# Mutating a nanobody against a DUF1090 family protein

The target is a DUF1090 family protein from the Telluria group: MMQMKTLAVLACFMASGTTQASSATPKDVQAFIRNANACEHFAGEFDGSLSEKRQREIERSVVKHCQAAQKQLEQLSAKYKNDPRVSEIIRAQTNDSVTSFR

The starting nanobody, numbered sequentially along its chain: QVQLVESGGGLVQAGGSLRLSCAASGSIFNILSMGWYRQAPGKQRELVAAINRADKTYYADSVKGRFTISRDNAKNTVYLQMNSLKPGDTAVYYCNLHQLDGPRLESYWGQGTQVTVSS

Predicted structure:
Amino acid sequence: MMQMKTLAVLACFMASGTTQASSATPKDVQAFIRNANACEHFAGEFDGSLSEKRQREIERSVVKHCQAAQKQLEQLSAKYKNDPRVSEIIRAQTNDSVTSFR
Amino acid sequence: QVQLVESGGGLVQAGGSLRLSCAASGSIFNILSMGWYRQAPGKQRELVAAINRADKTYYADSVKGRFTISRDNAKNTVYLQMNSLKPGDTAVYYCNLHQLDGPRLESYWGQGTQVTVSS
């Protein structure tokens, strides 16, 4: 009935051949991007067809990553407010799952 | 509190169609999924169809190809188009919504709408 979804790991980073060298994105912003992507990934995995155990696993992952991403977004937006290049990276990597999380 | 109001049920002959709607209102924060369950007399409630925030859908095997779930995010509404209805589809259909309120996963149910398929 309910069948296993392959363990959907957040490692679905797109092969982005257009990023400048990774040293051009500050490490604190890179950490935010990882949490923002995980937040969106796990929020998109949730549905009522999953076992109760899997639903709770996903819930915990959504809470963990979305809370972290929201806190980072707040801190990084302030930190880089006068750096247009980094601020644009933060904006471009921010998604609805992060911003709608309370 | 979230309130779910189902509509669109009724009596229909086998082979016919119905479209169910479910509108969510109230304290809506972070909807993860909405879906439709059904319960026939003397049977356990079963998941019929669901759609999550990534637009991934689920259908019970008994309804695949006949039922289609969709949603309208602007109205916080989910729909179930039911085609080629069979007497075995007769049940009360319930709307369900899962959302996150901070760290808390909440589940809400509608009052149900009767679907009766006559042969």

All structures and binding effects described here, however plausible, are computed rather than measured.

## Round 1

The binder's Ala54, in CDR2, rests against target Gly44. What does Ala54Lys do to the predicted strength of the complex?

Nothing notable. Lysine keeps the Gly44 contact, though binder Arg53 loses its hydrogen bond to target Ser97. The longer side chain apparently adds nothing useful, so the starting design remains the parent, the design on which mutations are made.

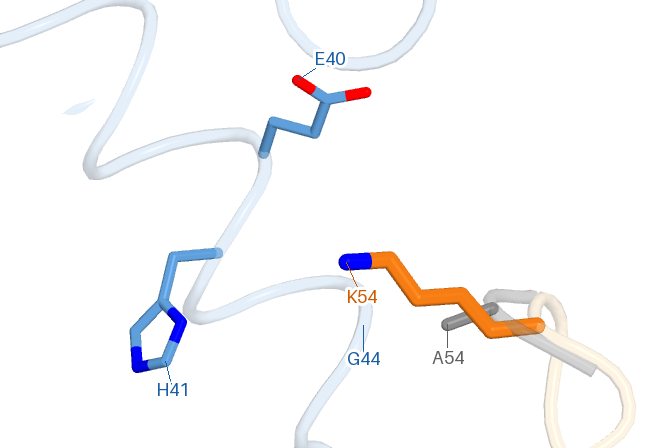
Ala54Lys near target Glu40, His41 and Gly44, with the old side chain gray, the new one orange and target residues blue. Only one of the repeated predictions is pictured each time, with dashes for its possible hydrogen bonds; the description keeps to bonds found in a majority of the models.

## Round 2

Leu32, in CDR1, packs against target Ala43 and Phe46. Does predicted binding survive Leu32Ile intact?

No, it weakens, and the model cannot place the binder reliably. Isoleucine is equally hydrophobic but branches closer to the backbone, a shape that may fit poorly here.

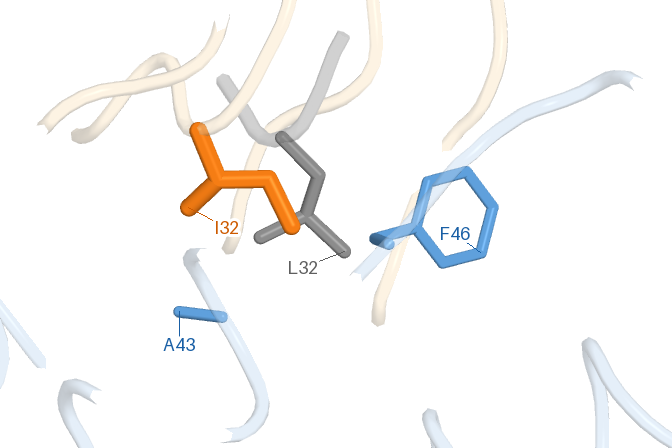
Leu32Ile beside target Ala43 and Phe46.

## Round 3

Ser33, in CDR1, grazes target Phe46, Asp47 and Gly48. Is Ser33Leu a neutral change for binding?

No, it is predicted to be detrimental, again without a trustworthy pose. There may be too little room for leucine against this target loop.

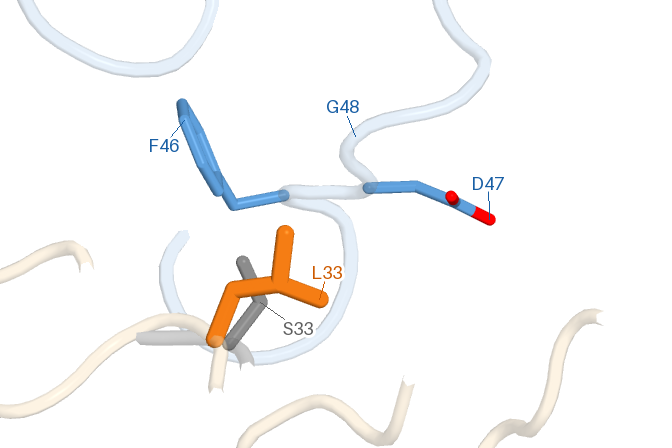
Ser33Leu beside target Phe46, Asp47 and Gly48.

## Round 4

Asn30, in CDR1, makes only glancing contact with target Ser97, Ser100 and Phe101. Does Asn30Leu bring about stronger binding than the parent's?

Yes, predicted binding is far stronger. Leucine packs against all three residues, while binder Leu100 takes over from Pro103 in contacting target Val63. A nonpolar side chain probably covers the Phe101 ring better than a polar amide can. This design becomes the parent.

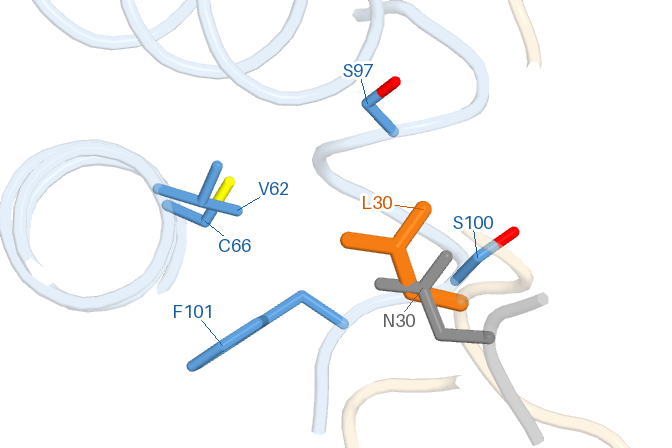
Asn30Leu among target Val62, Cys66, Ser97, Ser100 and Phe101.

## Round 5

Leu30 sits on target Ser97, Ser100 and Phe101. In CDR2, Arg53 touches target Ala43 and hydrogen-bonds to Ser97, while CDR3's Gly102 skims target Val63, Phe101 and Arg102. What happens to binding when the binder carries Leu30Gln + Arg53Ser + Gly102Gln?

It is predicted to deteriorate sharply, and no dependable pose emerges. Making position 30 polar again and shortening Arg53 are both plausible causes, but their effects cannot be separated.

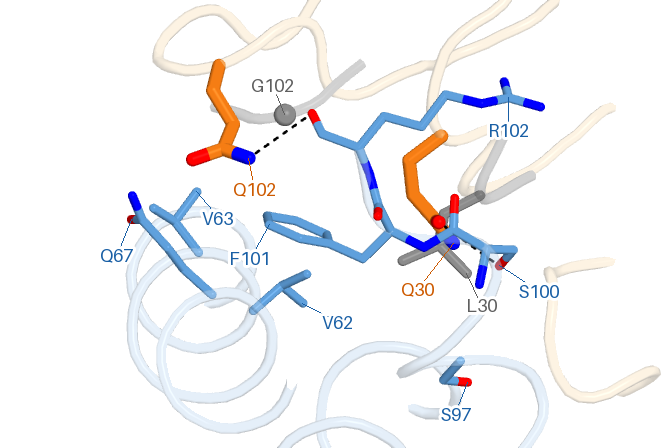
Leu30Gln and Gly102Gln near target Val63, Ser97, Ser100, Phe101 and Arg102.

## Round 6

CDR1's Phe29 lies against target Arg102. In CDR2, Asn52 hydrogen-bonds to the backbone of target Gly44 and Phe46, and Tyr58 packs against Ser49. What does Phe29Asp + Asn52Lys + Tyr58Thr do to the complex?

It weakens it greatly in the prediction. Asp29 and Thr58 hardly reach the target. Lys52 keeps the Gly44 bond and touches Asp47, but loses the Phe46 bond. Binder Leu47 and Ala54 also lose their contacts with Ser49 and Gly44. Removing two aromatic rings may cost more packing than the new charges can repay.

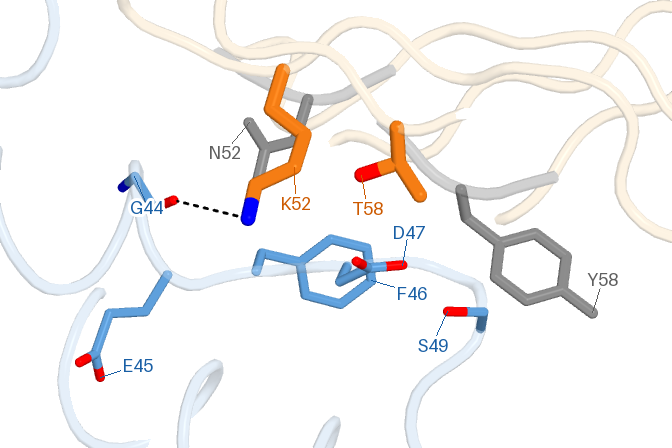
Asn52Lys and Tyr58Thr along the target stretch from Gly44 to Ser49.

## Round 7

Phe29 contacts target Arg102, Leu30 covers Ser97, Ser100 and Phe101, and CDR3's Leu100 meets Val62 and Val63. Does binding survive Phe29Arg + Leu30Ala + Leu100Ile intact?

No, modelled binding weakens. Arg29 puts a positive charge near target Arg102, Ala30 retains only Ser100, and Ile100 trades Val63 for Phe101. Charge repulsion and lost packing at position 30 are likely contributors, though neither is tested alone.

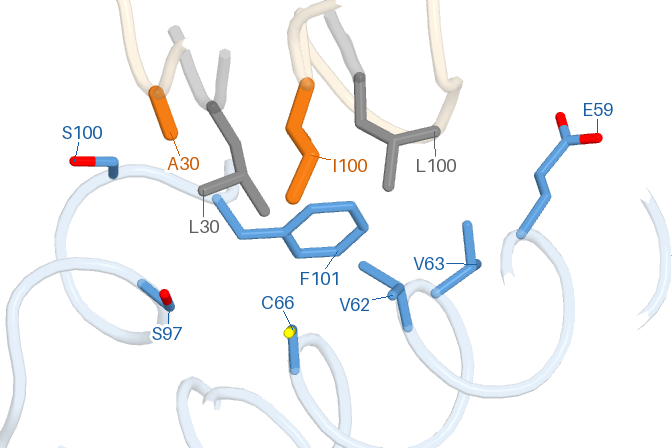
Leu100Ile and Leu30Ala near target Val62, Val63, Ser97, Ser100 and Phe101.

## Round 8

His98, in CDR3, packs against target Phe46. Is His98Tyr neutral as far as binding goes?

No, it is predicted to be beneficial. Tyrosine keeps the Phe46 contact, and its larger ring may suit that aromatic partner better. Binder Ala50 now touches target Asp47, while Asn52 gives up its bond to the Phe46 backbone. The mutation is carried forward.

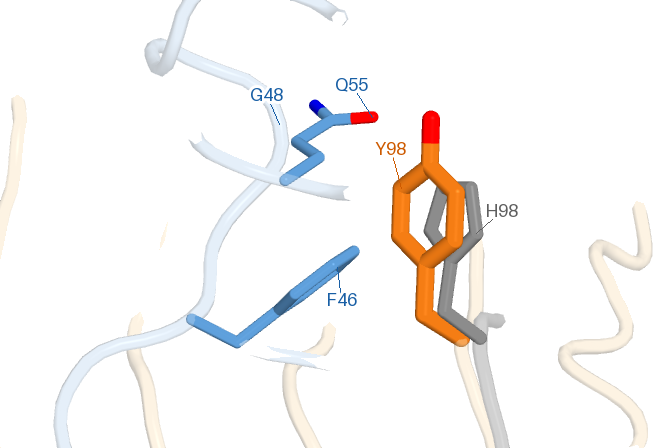
His98Tyr near target Phe46, Gly48 and Gln55.

## Round 9

CDR2's Lys56 has no lasting target contact. In CDR3, Leu100 meets target Val62 and Val63, and Pro103 brushes Glu59, Val63 and Phe101. Does Lys56Arg + Leu100Ile + Pro103Ala bind more strongly than the parent?

Yes, stronger binding is predicted. Arg56 still has no steady partner, and Ile100 packs against Val62 and Phe101. Binder Gly102 and Ala103 both form backbone-to-backbone hydrogen bonds with target Arg102. Binder Leu105 gains a backbone hydrogen bond to Glu59, and Ser33 settles against Phe46.

Replacing proline frees a backbone NH and may let CDR3 lie closer to the target, but no single mutation can be credited. All three enter the parent.

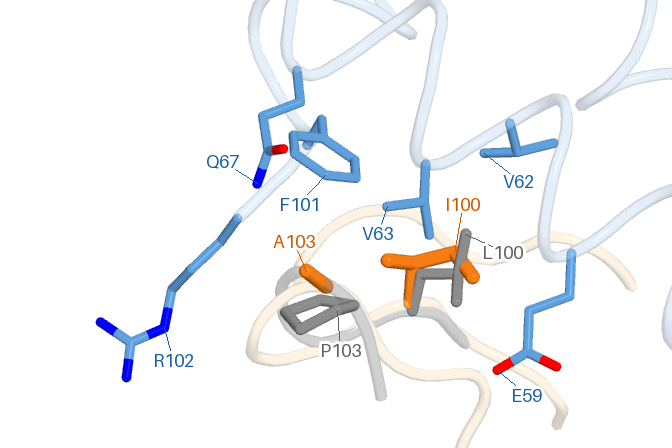
Leu100Ile and Pro103Ala near target Glu59, Val62, Val63, Phe101 and Arg102.

## Round 10

Arg104, in CDR3, only just reaches target Glu59. What happens to binding with Arg104His?

Predicted binding stays level. Histidine is equally peripheral, suggesting that the arginine's charge contributes little. Binder Asn52 regains its Phe46 bond without evident benefit, and the parent is unchanged.

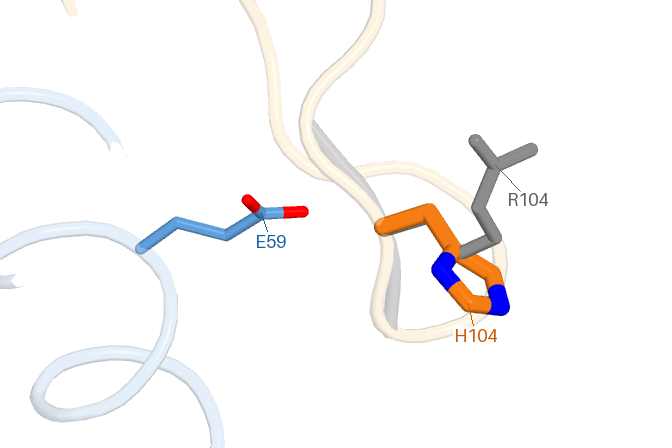
Arg104His beside target Glu59.

## Round 11

The binder's Gly102 pairs its backbone with that of the target's Arg102. What does Gly102Leu do to the strength of the complex?

Nothing notable is predicted. The hydrogen bond persists, and leucine adds packing against the arginine, which apparently counts for little. The parent keeps glycine.

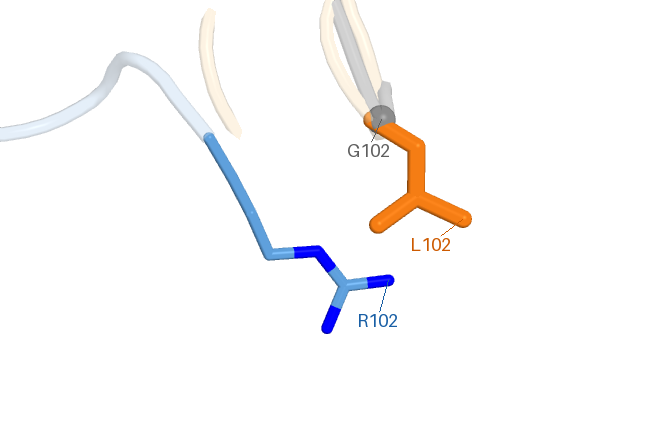
Gly102Leu beside target Arg102.

## Round 12

Binder Gly102 again starts with its backbone bond to target Arg102. Does binding survive Gly102Arg intact?

Yes, according to the model, although two positive charges now sit close together. The backbone bond holds, and binder Asn52 recovers its Phe46 bond. Perhaps the flexible side chains are exposed enough for water to soften the repulsion. The mutation is not kept.

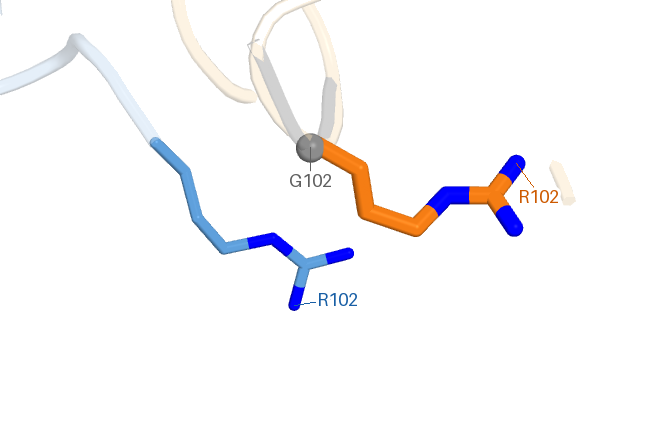
Gly102Arg beside target Arg102.

## Round 13

Ala54 touches target Gly44, and Ile100 packs against Val62 and Phe101. CDR3's Leu105 contacts Phe46 and Glu59, with a backbone hydrogen bond to the latter. Is Ala54Asn + Ile100Glu + Leu105His a neutral change?

No, it is predicted to be highly detrimental. Asn54 keeps Gly44, but Glu100 loses Val62, and His105 loses both Phe46 and the hydrogen bond. Binder Ala103 no longer bonds to target Arg102, although Asn52 regains its Phe46 bond. The two CDR3 mutations put polar groups against hydrophobic surface, a likely but unisolated cause.

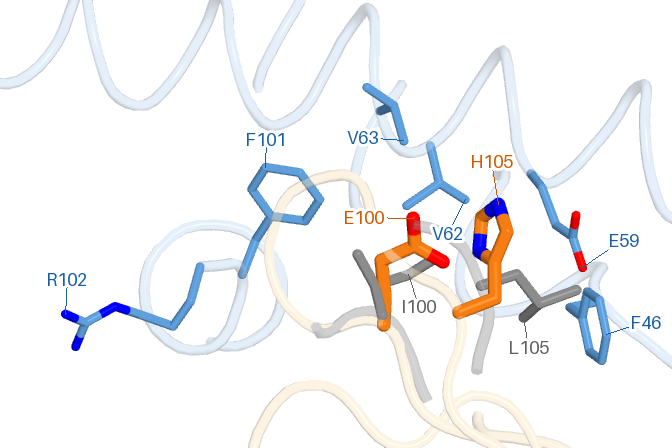
Ile100Glu and Leu105His near target Phe46, Glu59, Val62 and Phe101.

## Round 14

Ser33 now packs against target Phe46 and Asp47. Does Ser33Thr bring about stronger binding than the parent's?

No, predicted binding weakens markedly. Threonine keeps Phe46 but loses Asp47, a small change in contacts for so large an effect. Together with Ser33Leu, this suggests a tight site where even one extra methyl group is unwelcome.

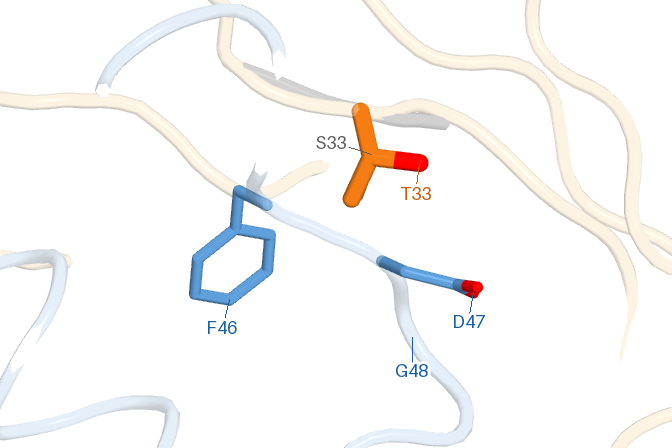
Ser33Thr beside target Phe46, Asp47 and Gly48.

## Round 15

Asp101, in CDR3, forms a salt bridge with target Arg102. What happens to binding when the binder carries Asp101Tyr?

It is expected to stay level. Tyrosine scarcely contacts the arginine, and binder Leu30 loses a backbone hydrogen bond to target Ser100. The contacts do not explain why these losses cost so little. The parent retains Asp101.

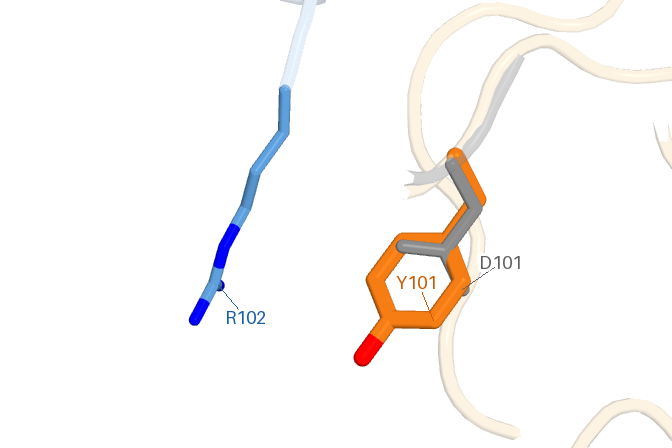
Asp101Tyr beside target Arg102.

## Round 16

Binder Gly102 meets target Arg102 through the backbone. What does Gly102Lys do to the strength of the complex?

Nothing notable, in the prediction. Lysine preserves the hydrogen bond and packs against the arginine despite their like charges. As with leucine and arginine here, the backbone seems to matter more than the side chain. The parent stands.

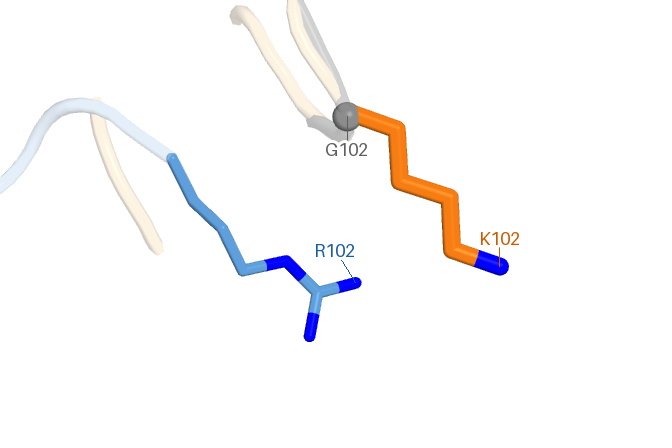
Gly102Lys beside target Arg102.

## What the target wants from a binder

The best design comes from round 9 and carries Asn30Leu + Lys56Arg + Leu100Ile + Pro103Ala + His98Tyr. Its interface is confidently modelled, and it is predicted to bind far better than the starting nanobody.

Its sequence is: QVQLVESGGGLVQAGGSLRLSCAASGSIFLILSMGWYRQAPGKQRELVAAINRADRTYYADSVKGRFTISRDNAKNTVYLQMNSLKPGDTAVYYCNLYQIDGARLESYWGQGTQVTVSS

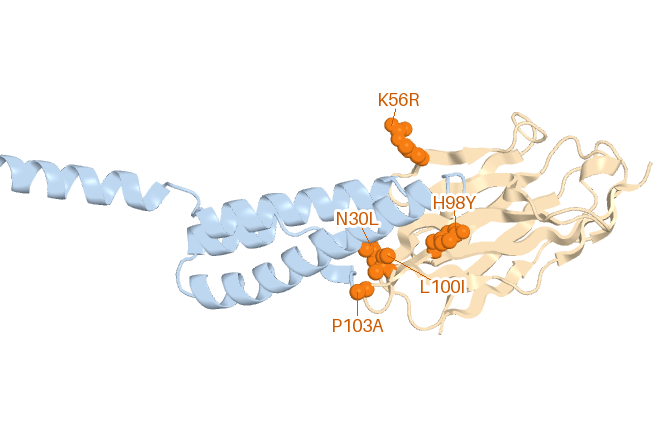
The final complex, with the target pale blue, the binder pale orange and side chains that differ from the start as orange spheres.

The predictions favor hydrophobic packing around two target phenylalanines. At Phe101 and its neighbors, binder Leu30 gives the clearest single gain, and Ile100 spans Phe101 and Val62. Phe46 is surrounded by binder Leu32, Tyr98, Leu105 and the small Ser33. Leucine is preferred to isoleucine at 32, and tyrosine to histidine at 98.

They also favor a CDR3 whose backbone can hydrogen-bond to target Arg102 and Glu59, as in the design with Ala103. Binder Phe29, Asn52, Arg53 and Tyr58 appear worth keeping, although they are changed only in combinations. Positions 54, 101, 102 and 104 tolerate the single substitutions tried, without gain.

The predictions argue against enlarging Ser33 and, less directly, against polar side chains at binder positions 30, 100 and 105 or a positive charge at 29.